The target was the CsgH-like domain-containing protein from an unclassified Methylobacterium.

Target sequence: MPTIDLPAAGPATCIVVESRSLDGARIAVRITTSEALSGRYSLQVRKSDAAGSAVMEQAGGFATGAGETRGFGQVLVSVAPAGELVLDARIAFNGTTVRCGHQRTDSL

Starting minibinder: GEKLITVTFENASPDEKDTEYTVYFKRAGSKKEYKVRVDTTDPNATAKIVQTEDGVEVEVSDSGAKIEIEEQ

Backbone model:
């Protein structure tokens, strides 16, 4: 019988990965699918620090093979170490929209 | 001040047919906002957008990209 604890994984999941350094941040979307799928991704990054604010939006297509994880879309933004970033990434396929999870790493 | 806001977009999708990049900027202490939009069909295109004290500088690797700059 199927799993007892069913996350909202479905046929596709994604995470937006935030990597901070002293001079800025790299933000990227990683998409994992159980079957070969294609669709669209979108990534919005909002930054605020002493230099000001910016809203960055990137969107495009994605395609993966079965069981594959691939990276799509990258944004590099100048931001102070204590600067605020708000991330919103999504994928859409076959009439379904999935909001990506968020993973932060520091590259020091 | 002298601080710059730098944004670089990279498309890490070799199968991507259409990619859109949009940035809205507001420098601290300024009433001016800028919107920059870049549309490209090159899956490896990069766009570097710098908001300076006096405006916006844009460099895009895809020479066929569509670039729109608008002061809000």
């Amino acid at each position: 019988m199927p799993t007892i604890d069913l996350p909202a994984a479905g046929p596709a999941t994604c995470i937006v990965v935030e990597s901070r350094s002293l001079d800025g941040a790299r933000i990227a979307v990683r998409i994992t699918t159980s079957e070969a799928l294609s669709g669209r991704y979108s990534l919005q990054v909002r930054k605020s620090d002493a230099a000001g604010s910016a809203v960055m939006e990137q969107a495009g297509g994605f395609a993966t093979g079965a069981g594959e994880t691939r990276g799509f879309g990258q944004v590099l933004v100048s931001v102070a170490p204590a600067g605020e970033l708000v991330l919103d990434a999504r994928i859409a396929f076959n009439g379904t929209t999935v909001r990506c999870g968020h993973q932060r790493t520091d590259s020091l | 001040g002298e601080k710059l806001i730098t944004v670089t977009f990279e498309n890490a999708s070799p199968d991507e047919k259409d990619t859109e990049y949009t940035v809205y900027f507001k420098r601290a202490g300024s009433k001016k906002e800028y919107k920059v939009r870049v549309d490209t069909t090159d899956p490896n295109a990069t766009a570097k957008i710098v908001q300076t004290e006096d405006g916006v500088e844009v460099e895009v690797s895809d020479s066929g990209a569509k670039i729109e700059i608008e002061e809000q």

All structures and outcomes here were predicted by computation, and none was checked by experiment.

The first mutant of the starting template carried V7L and P14A. V7, in the binder's first strand, rested on target M56, while loop residue P14 had no steady contact. The predicted outcome was a loss of affinity. L7 met target V77 instead, A14 grazed target G61 and F72, and binder F9 lost target Q58. The longer leucine may have fitted poorly beside F9.

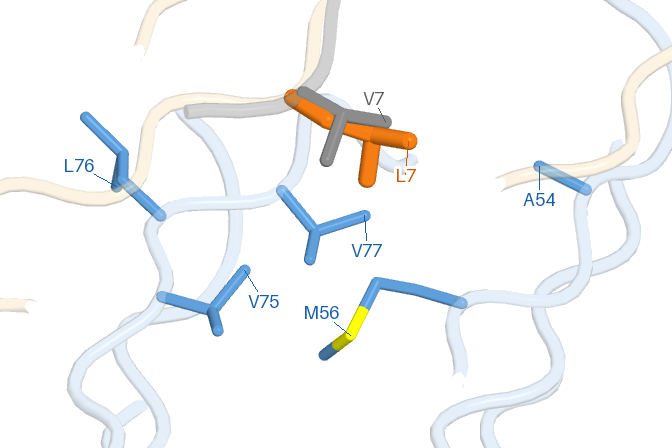
V7L near target M56, V75 and V77, with the old side chain gray, the new one orange and target residues blue. Throughout, dashed lines are the polar contacts of just the one model drawn; only those that persist from model to model count as bonds in the text.

Next came E10Q, A12S and D18Y. Binder E10 made backbone hydrogen bonds to target Q58 and Q74. In the following loop, A12 brushed target G71 to Q74, and D18 bonded through backbone to target R40. With these mutations, the modelled complex stayed about as strong as before. Q10 and S12 added hydrogen bonds to target Q74 and G71, but the Q58 and R40 bonds disappeared, so gains and losses may have cancelled. The template was unchanged.

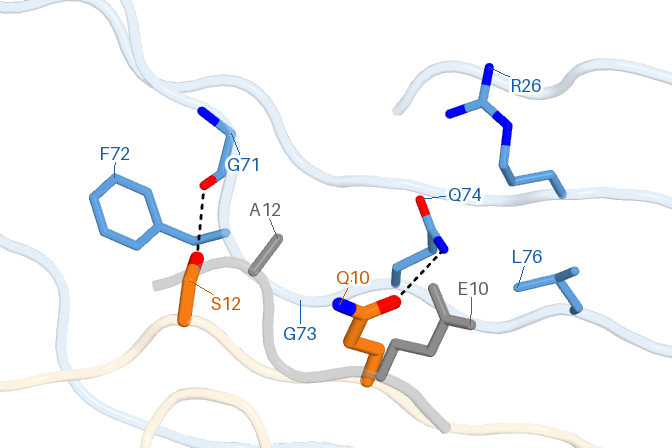
E10Q and A12S beside target G71, F72, Q74 and L76.

E2S and T6I altered the binder's N-terminal end, where E2 had no steady contact and T6 paired its backbone with target S78. The pair improved predicted affinity and became the template. I6 kept the same bonds and S2 only grazed target A51, so the contacts did not explain the gain.

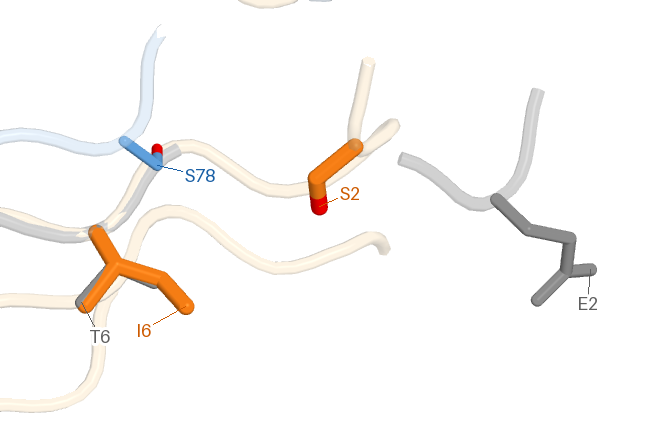
T6I and E2S, with target S78.

V7L was then combined with E20L. Binder V7 lay against target M56, and E20, in the second strand, formed a salt bridge with target R40 and a backbone pairing with A59. The variant's predicted grip loosened sharply. L20 kept the pairing but had no charge to offer R40, while L7 and binder F9 both lost target M56. Either disruption could have been costly.

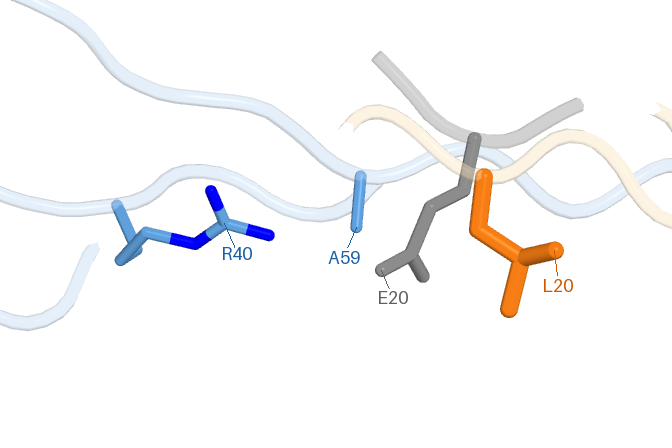
E20L beside target R40 and A59.

Another mutant joined S2W, V7F and E16M. Binder S2 skimmed target A51, V7 touched M56, and loop residue E16 hydrogen-bonded to Y41 and the G73 backbone while lying against F72. In silico, this looked like a major downgrade. W2 and M16 made no steady contact. F7 reached target M56, V75 and V77, but binder I5, I6 and T8 each lost a contact, suggesting that the ring crowded the strand.

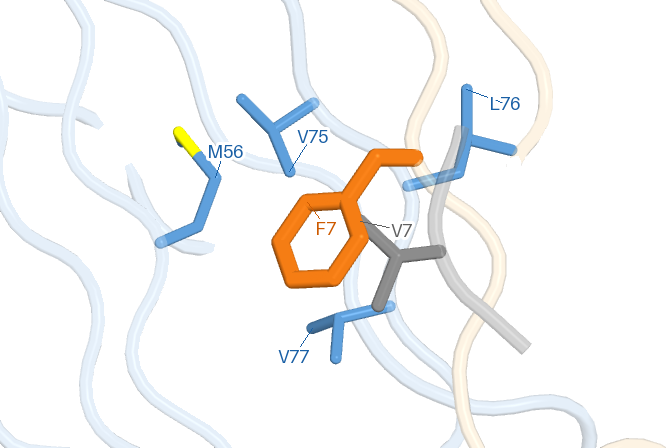
V7F among target M56, V75, L76 and V77.

F9L and E20D shortened two binder side chains. F9 spanned target M56, Q58 and V75, and E20 reached target R40. The prediction was a large loss of affinity. L9 retained only V75, and D20 lost the salt bridge despite keeping its charge. Both replacements were probably too short.

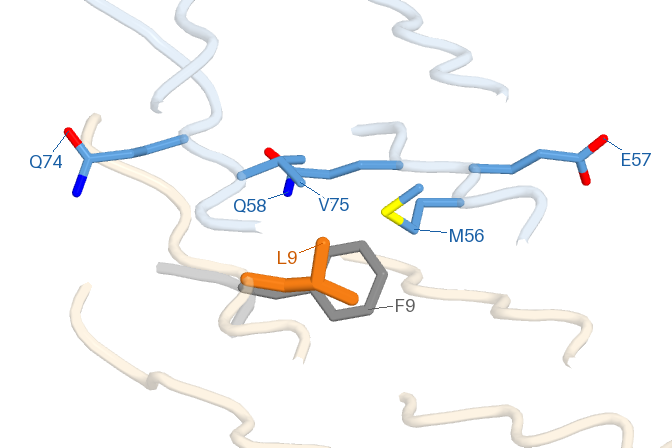
F9L with target M56, Q58 and V75.

F9L appeared again with I6R and D15G. Besides F9's contacts, these involved I6's backbone pairing with target S78 and loop residue D15's salt bridge to target R70 and contact with A63. Owing to the three mutations, the modelled complex weakened greatly. R6 preserved the pairing, but L9 again held only target V75 and G15 had no steady partner. Lost packing and a lost charge pair were both plausible causes.

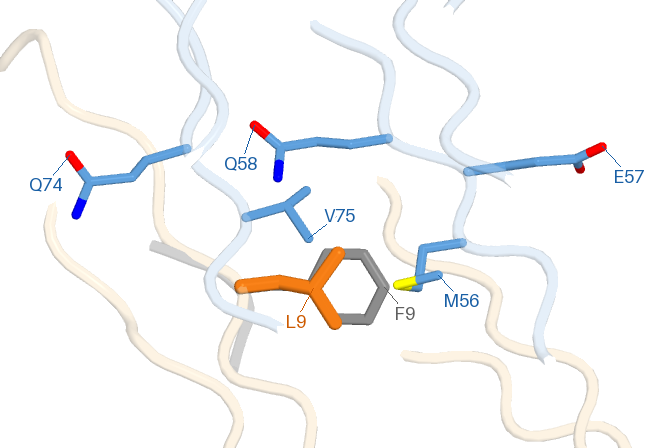
F9L beside target M56, Q58 and V75.

D18Q and Y24L followed. Binder D18 lightly touched target R40, A59 and G60, while Y24, in the second strand, paired with the backbone of target V55 and leaned its ring on that residue. The mutations weakened predicted affinity. Q18 had no steady contact, and L24 kept only the backbone pairing. Binder S13 and E16 also lost their hydrogen bonds to target R70 and Y41, so a disturbed loop may have contributed.

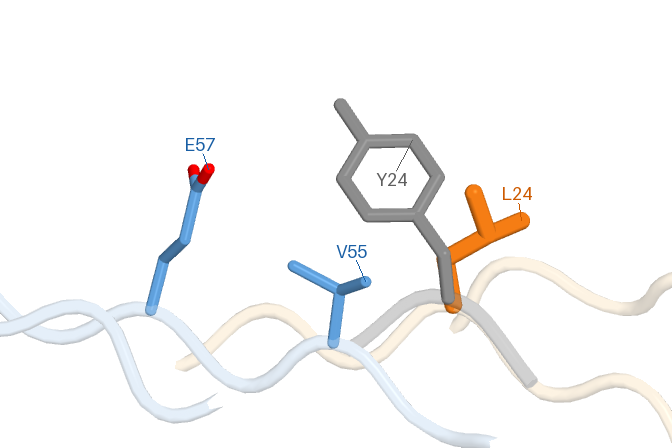
Y24L next to target V55 and E57.

The next mutant carried E10Y and S13Q. In this template, binder E10 lay across target Q74 and L76 and made an extra hydrogen bond to Q74, while S13 bonded to target R70 and touched F72. The computed grip became much looser. Both new residues kept the packing but lost those hydrogen bonds, and binder E16 lost target F72 and G73. The larger side chains may have displaced the loop.

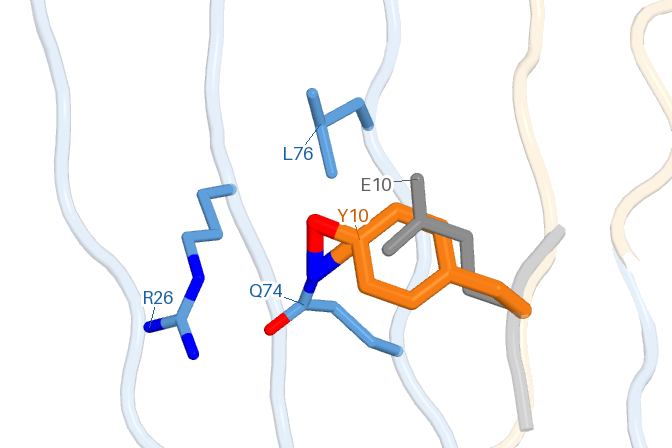
E10Y with target R26, Q74 and L76.

G1N, K3R and Y21L were tried together. Binder G1 had no steady contact, K3 grazed target A51, and Y21, in the second strand, rested on target Q58. Checked in silico, the mutant looked like a severe downgrade. N1 stayed free, R3 brushed target S78, and L21 only skimmed E57 and Q58. Leucine probably suited this polar spot poorly, though binder I5 and I6 also lost contacts near the altered terminus.

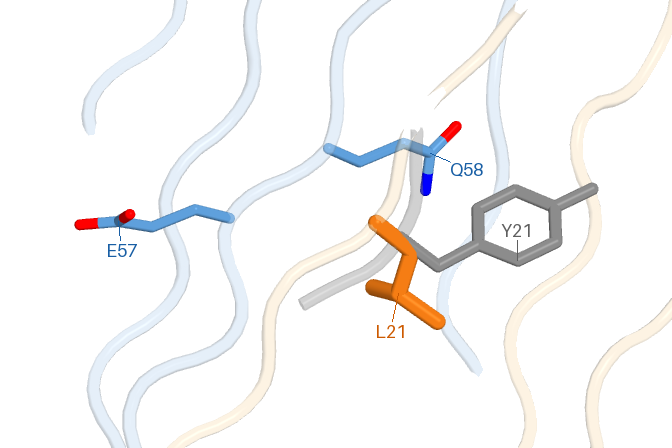
Y21L beside target E57 and Q58.

D15E and E16R changed adjacent acids in the binder's loop. D15 paired with target R70 and touched A63, while E16 engaged Y41, F72 and G73. The predicted result was a steep fall in affinity. E15 kept the salt bridge but lost A63, and R16 kept a bond to Y41 but traded F72 and G73 for G61. A positive charge may have been unwelcome in a loop so near target R70.

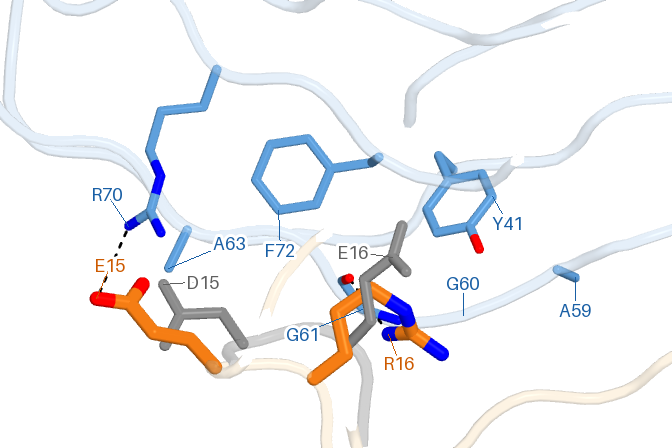
E16R and D15E among target Y41, G61, A63, R70 and F72.

E10K and Y21N touched both interface strands of the binder, where E10 lay over target Q74 and L76 and Y21 rested on target Q58. With this pair, the modelled complex strengthened, and the mutant became the template. K10 kept the backbone bonds and packing, giving up only the extra bond to Q74. N21 hydrogen-bonded to Q58, and binder A12 settled against target G71. Matching one amide with another plausibly helped, although neither mutation was tested alone.

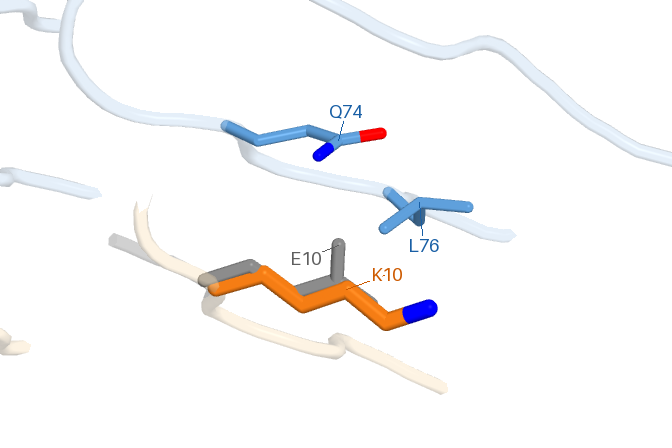
E10K over target Q74 and L76.

E16A and E20N removed two binder charges. E16 had been anchored to target Y41, F72 and G73, and E20 to target R40. The mutations lowered predicted affinity. A16 merely brushed target G61, and N20 kept only its backbone pairing with A59. As in earlier mutants at these positions, glutamate's combination of reach and charge seemed hard to replace.

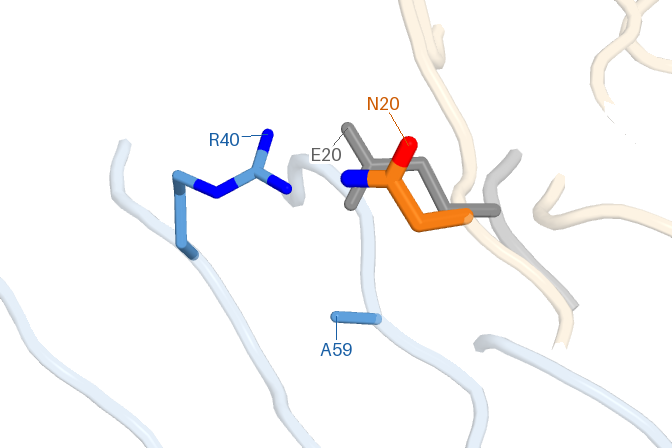
E20N near target R40 and A59.

I6V, F9M and K10F all fell in the binder's first strand. I6 paired with target S78, F9 covered M56, Q58 and V75, and K10 lay along Q74 and L76. The variant's predicted hold slackened greatly. V6 and F10 kept their predecessors' contacts, while M9 lost Q58. Binder T8 lost target L76 and E16 lost its bond to Y41. The resemblance to the E10Y mutant hinted that a ring at position 10 unsettled its neighbours.

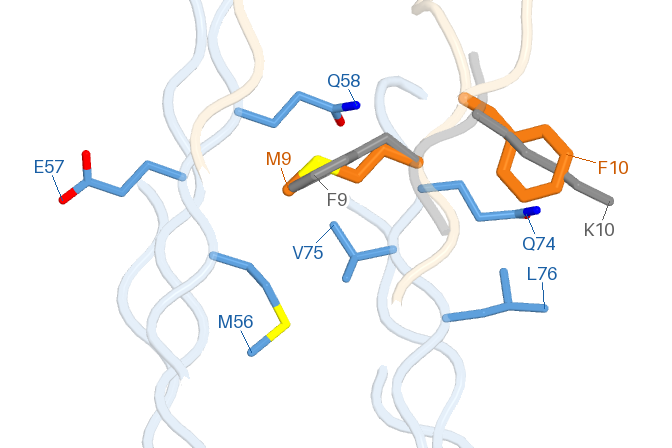
K10F and F9M with target M56, Q58, Q74, V75 and L76.

A12N, Y24T and E53K came next. Binder A12 touched target G71 and F72, Y24 lay on target V55, and binder E53 had no steady contact. In silico, this looked like an upgrade, and it became the template. N12 added packing and a hydrogen bond at target G73, and binder N11 gained a backbone bond to Q74. T24 kept only the backbone pairing, and K53 stayed free. Better loop anchoring was a likely reason, and the ring at position 24 appeared dispensable.

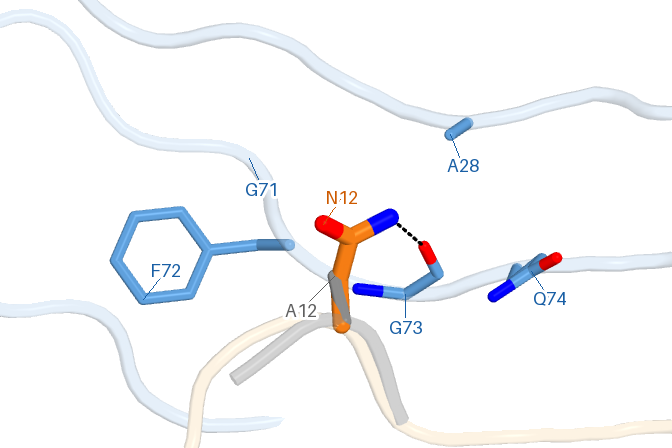
A12N beside target G71, F72, G73 and Q74.

Another mutant combined L4V, I6T and F9Y. Binder L4 grazed target A51 and S78, I6 paired with S78, and F9 sat on M56, Q58 and V75. The predicted outcome was reduced affinity. V4 and T6 made the same contacts as before, but Y9 lost Q58, and binder T8 and K10 lost target L76. The added hydroxyl may have shifted the strand, though the mutant also undid T6I, part of an earlier gain.

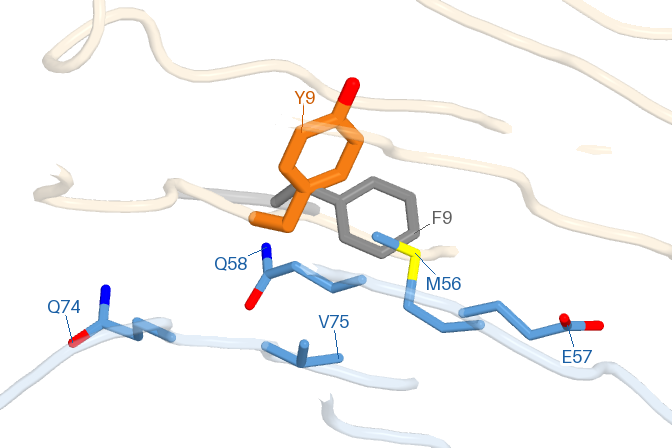
F9Y among target M56, Q58 and V75.

F9M was then paired with R27Q. Binder F9 covered target M56, Q58 and V75, while R27 skimmed A51 and G52. Under these mutations, the modelled complex remained about as stable, and the template was kept. Q27 behaved like R27. M9 held Q58 and V75 but lost M56, while binder N11 exchanged its bond to target Q74 for bonds to Y41 and A59. Flexible methionine could apparently stand in here, suggesting that it was not solely responsible for the earlier F9M mutant's decline.

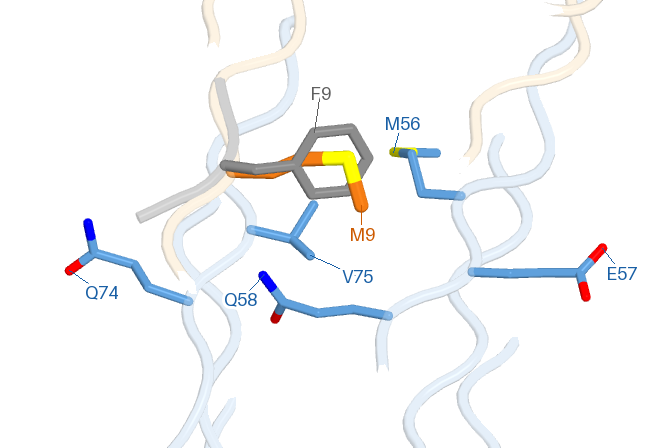
F9M beside target M56, Q58 and V75.

N12D and P14I altered the binder's loop, where N12 nestled against target G71, F72 and G73 and P14 grazed R70. The pair greatly weakened predicted affinity. D12 kept the hydrogen bond to G73 but lost the packing. I14 paired with the target G61 backbone and touched F62 and A63, yet binder T8, F9 and K10 each lost a contact. The loop's new attachment may have come at the first strand's expense.

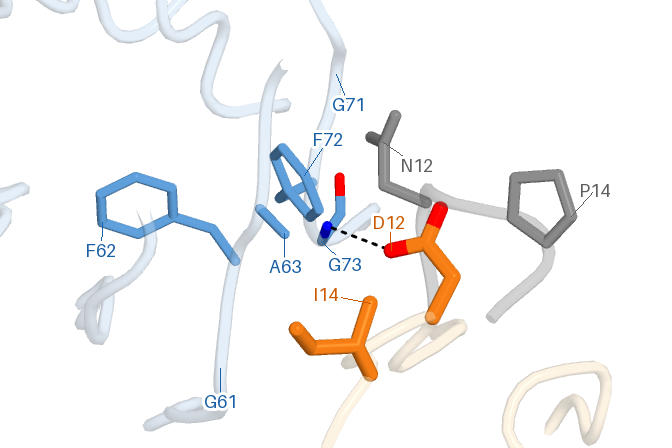
N12D and P14I near target G61 to A63 and G71 to G73, with the old binder laid onto the new pose.

The best design was the template carrying E2S, T6I, E10K, A12N, Y21N, Y24T and E53K. It was predicted to be far better than the start, with a confidently modelled interface.

Final sequence: GSKLIIVTFKNNSPDEKDTENTVTFKRAGSKKEYKVRVDTTDPNATAKIVQTKDGVEVEVSDSGAKIEIEEQ

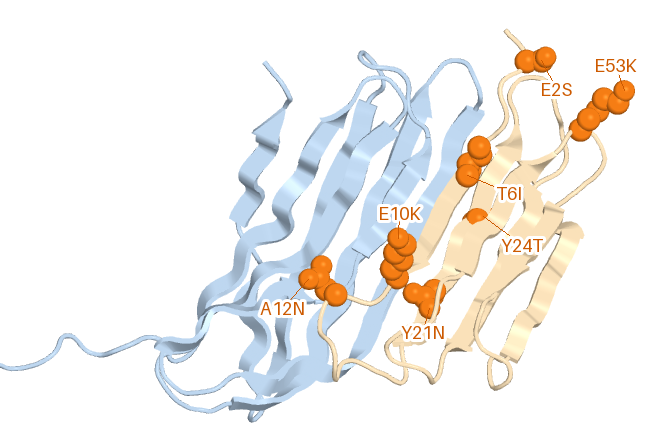
The final complex, with the target pale blue, the binder pale orange and side chains that differ from the start as orange spheres.

For this target, the predictions favored two binder strands held by backbone hydrogen bonds. Binder positions 6, 8 and 10 paired with target S78, L76 and Q74, and positions 20, 22, 24 and 26 with target A59, E57, V55 and S53. Nonpolar side chains supplied much of the packing, with binder I5 near target K47 and A51, F25 on A54, and V7, F9 and V23 around M56. Compact valine was preferred at position 7 and phenylalanine at 9, where methionine was tolerated in one mutant.

The favored polar contacts were binder E20 with target R40, D15 and S13 with R70, E16 with Y41 and G73, and the asparagines at 12 and 21 with G73 and Q58. Lysine suited position 10, across target Q74 and L76. Because mutations always came in groups, these preferences remained inferences. The predictions argued against larger residues at 7, leucine or tyrosine at 9, rings at 10, replacing the acids at 15, 16 and 20, and gaining loop contacts at the cost of strand packing.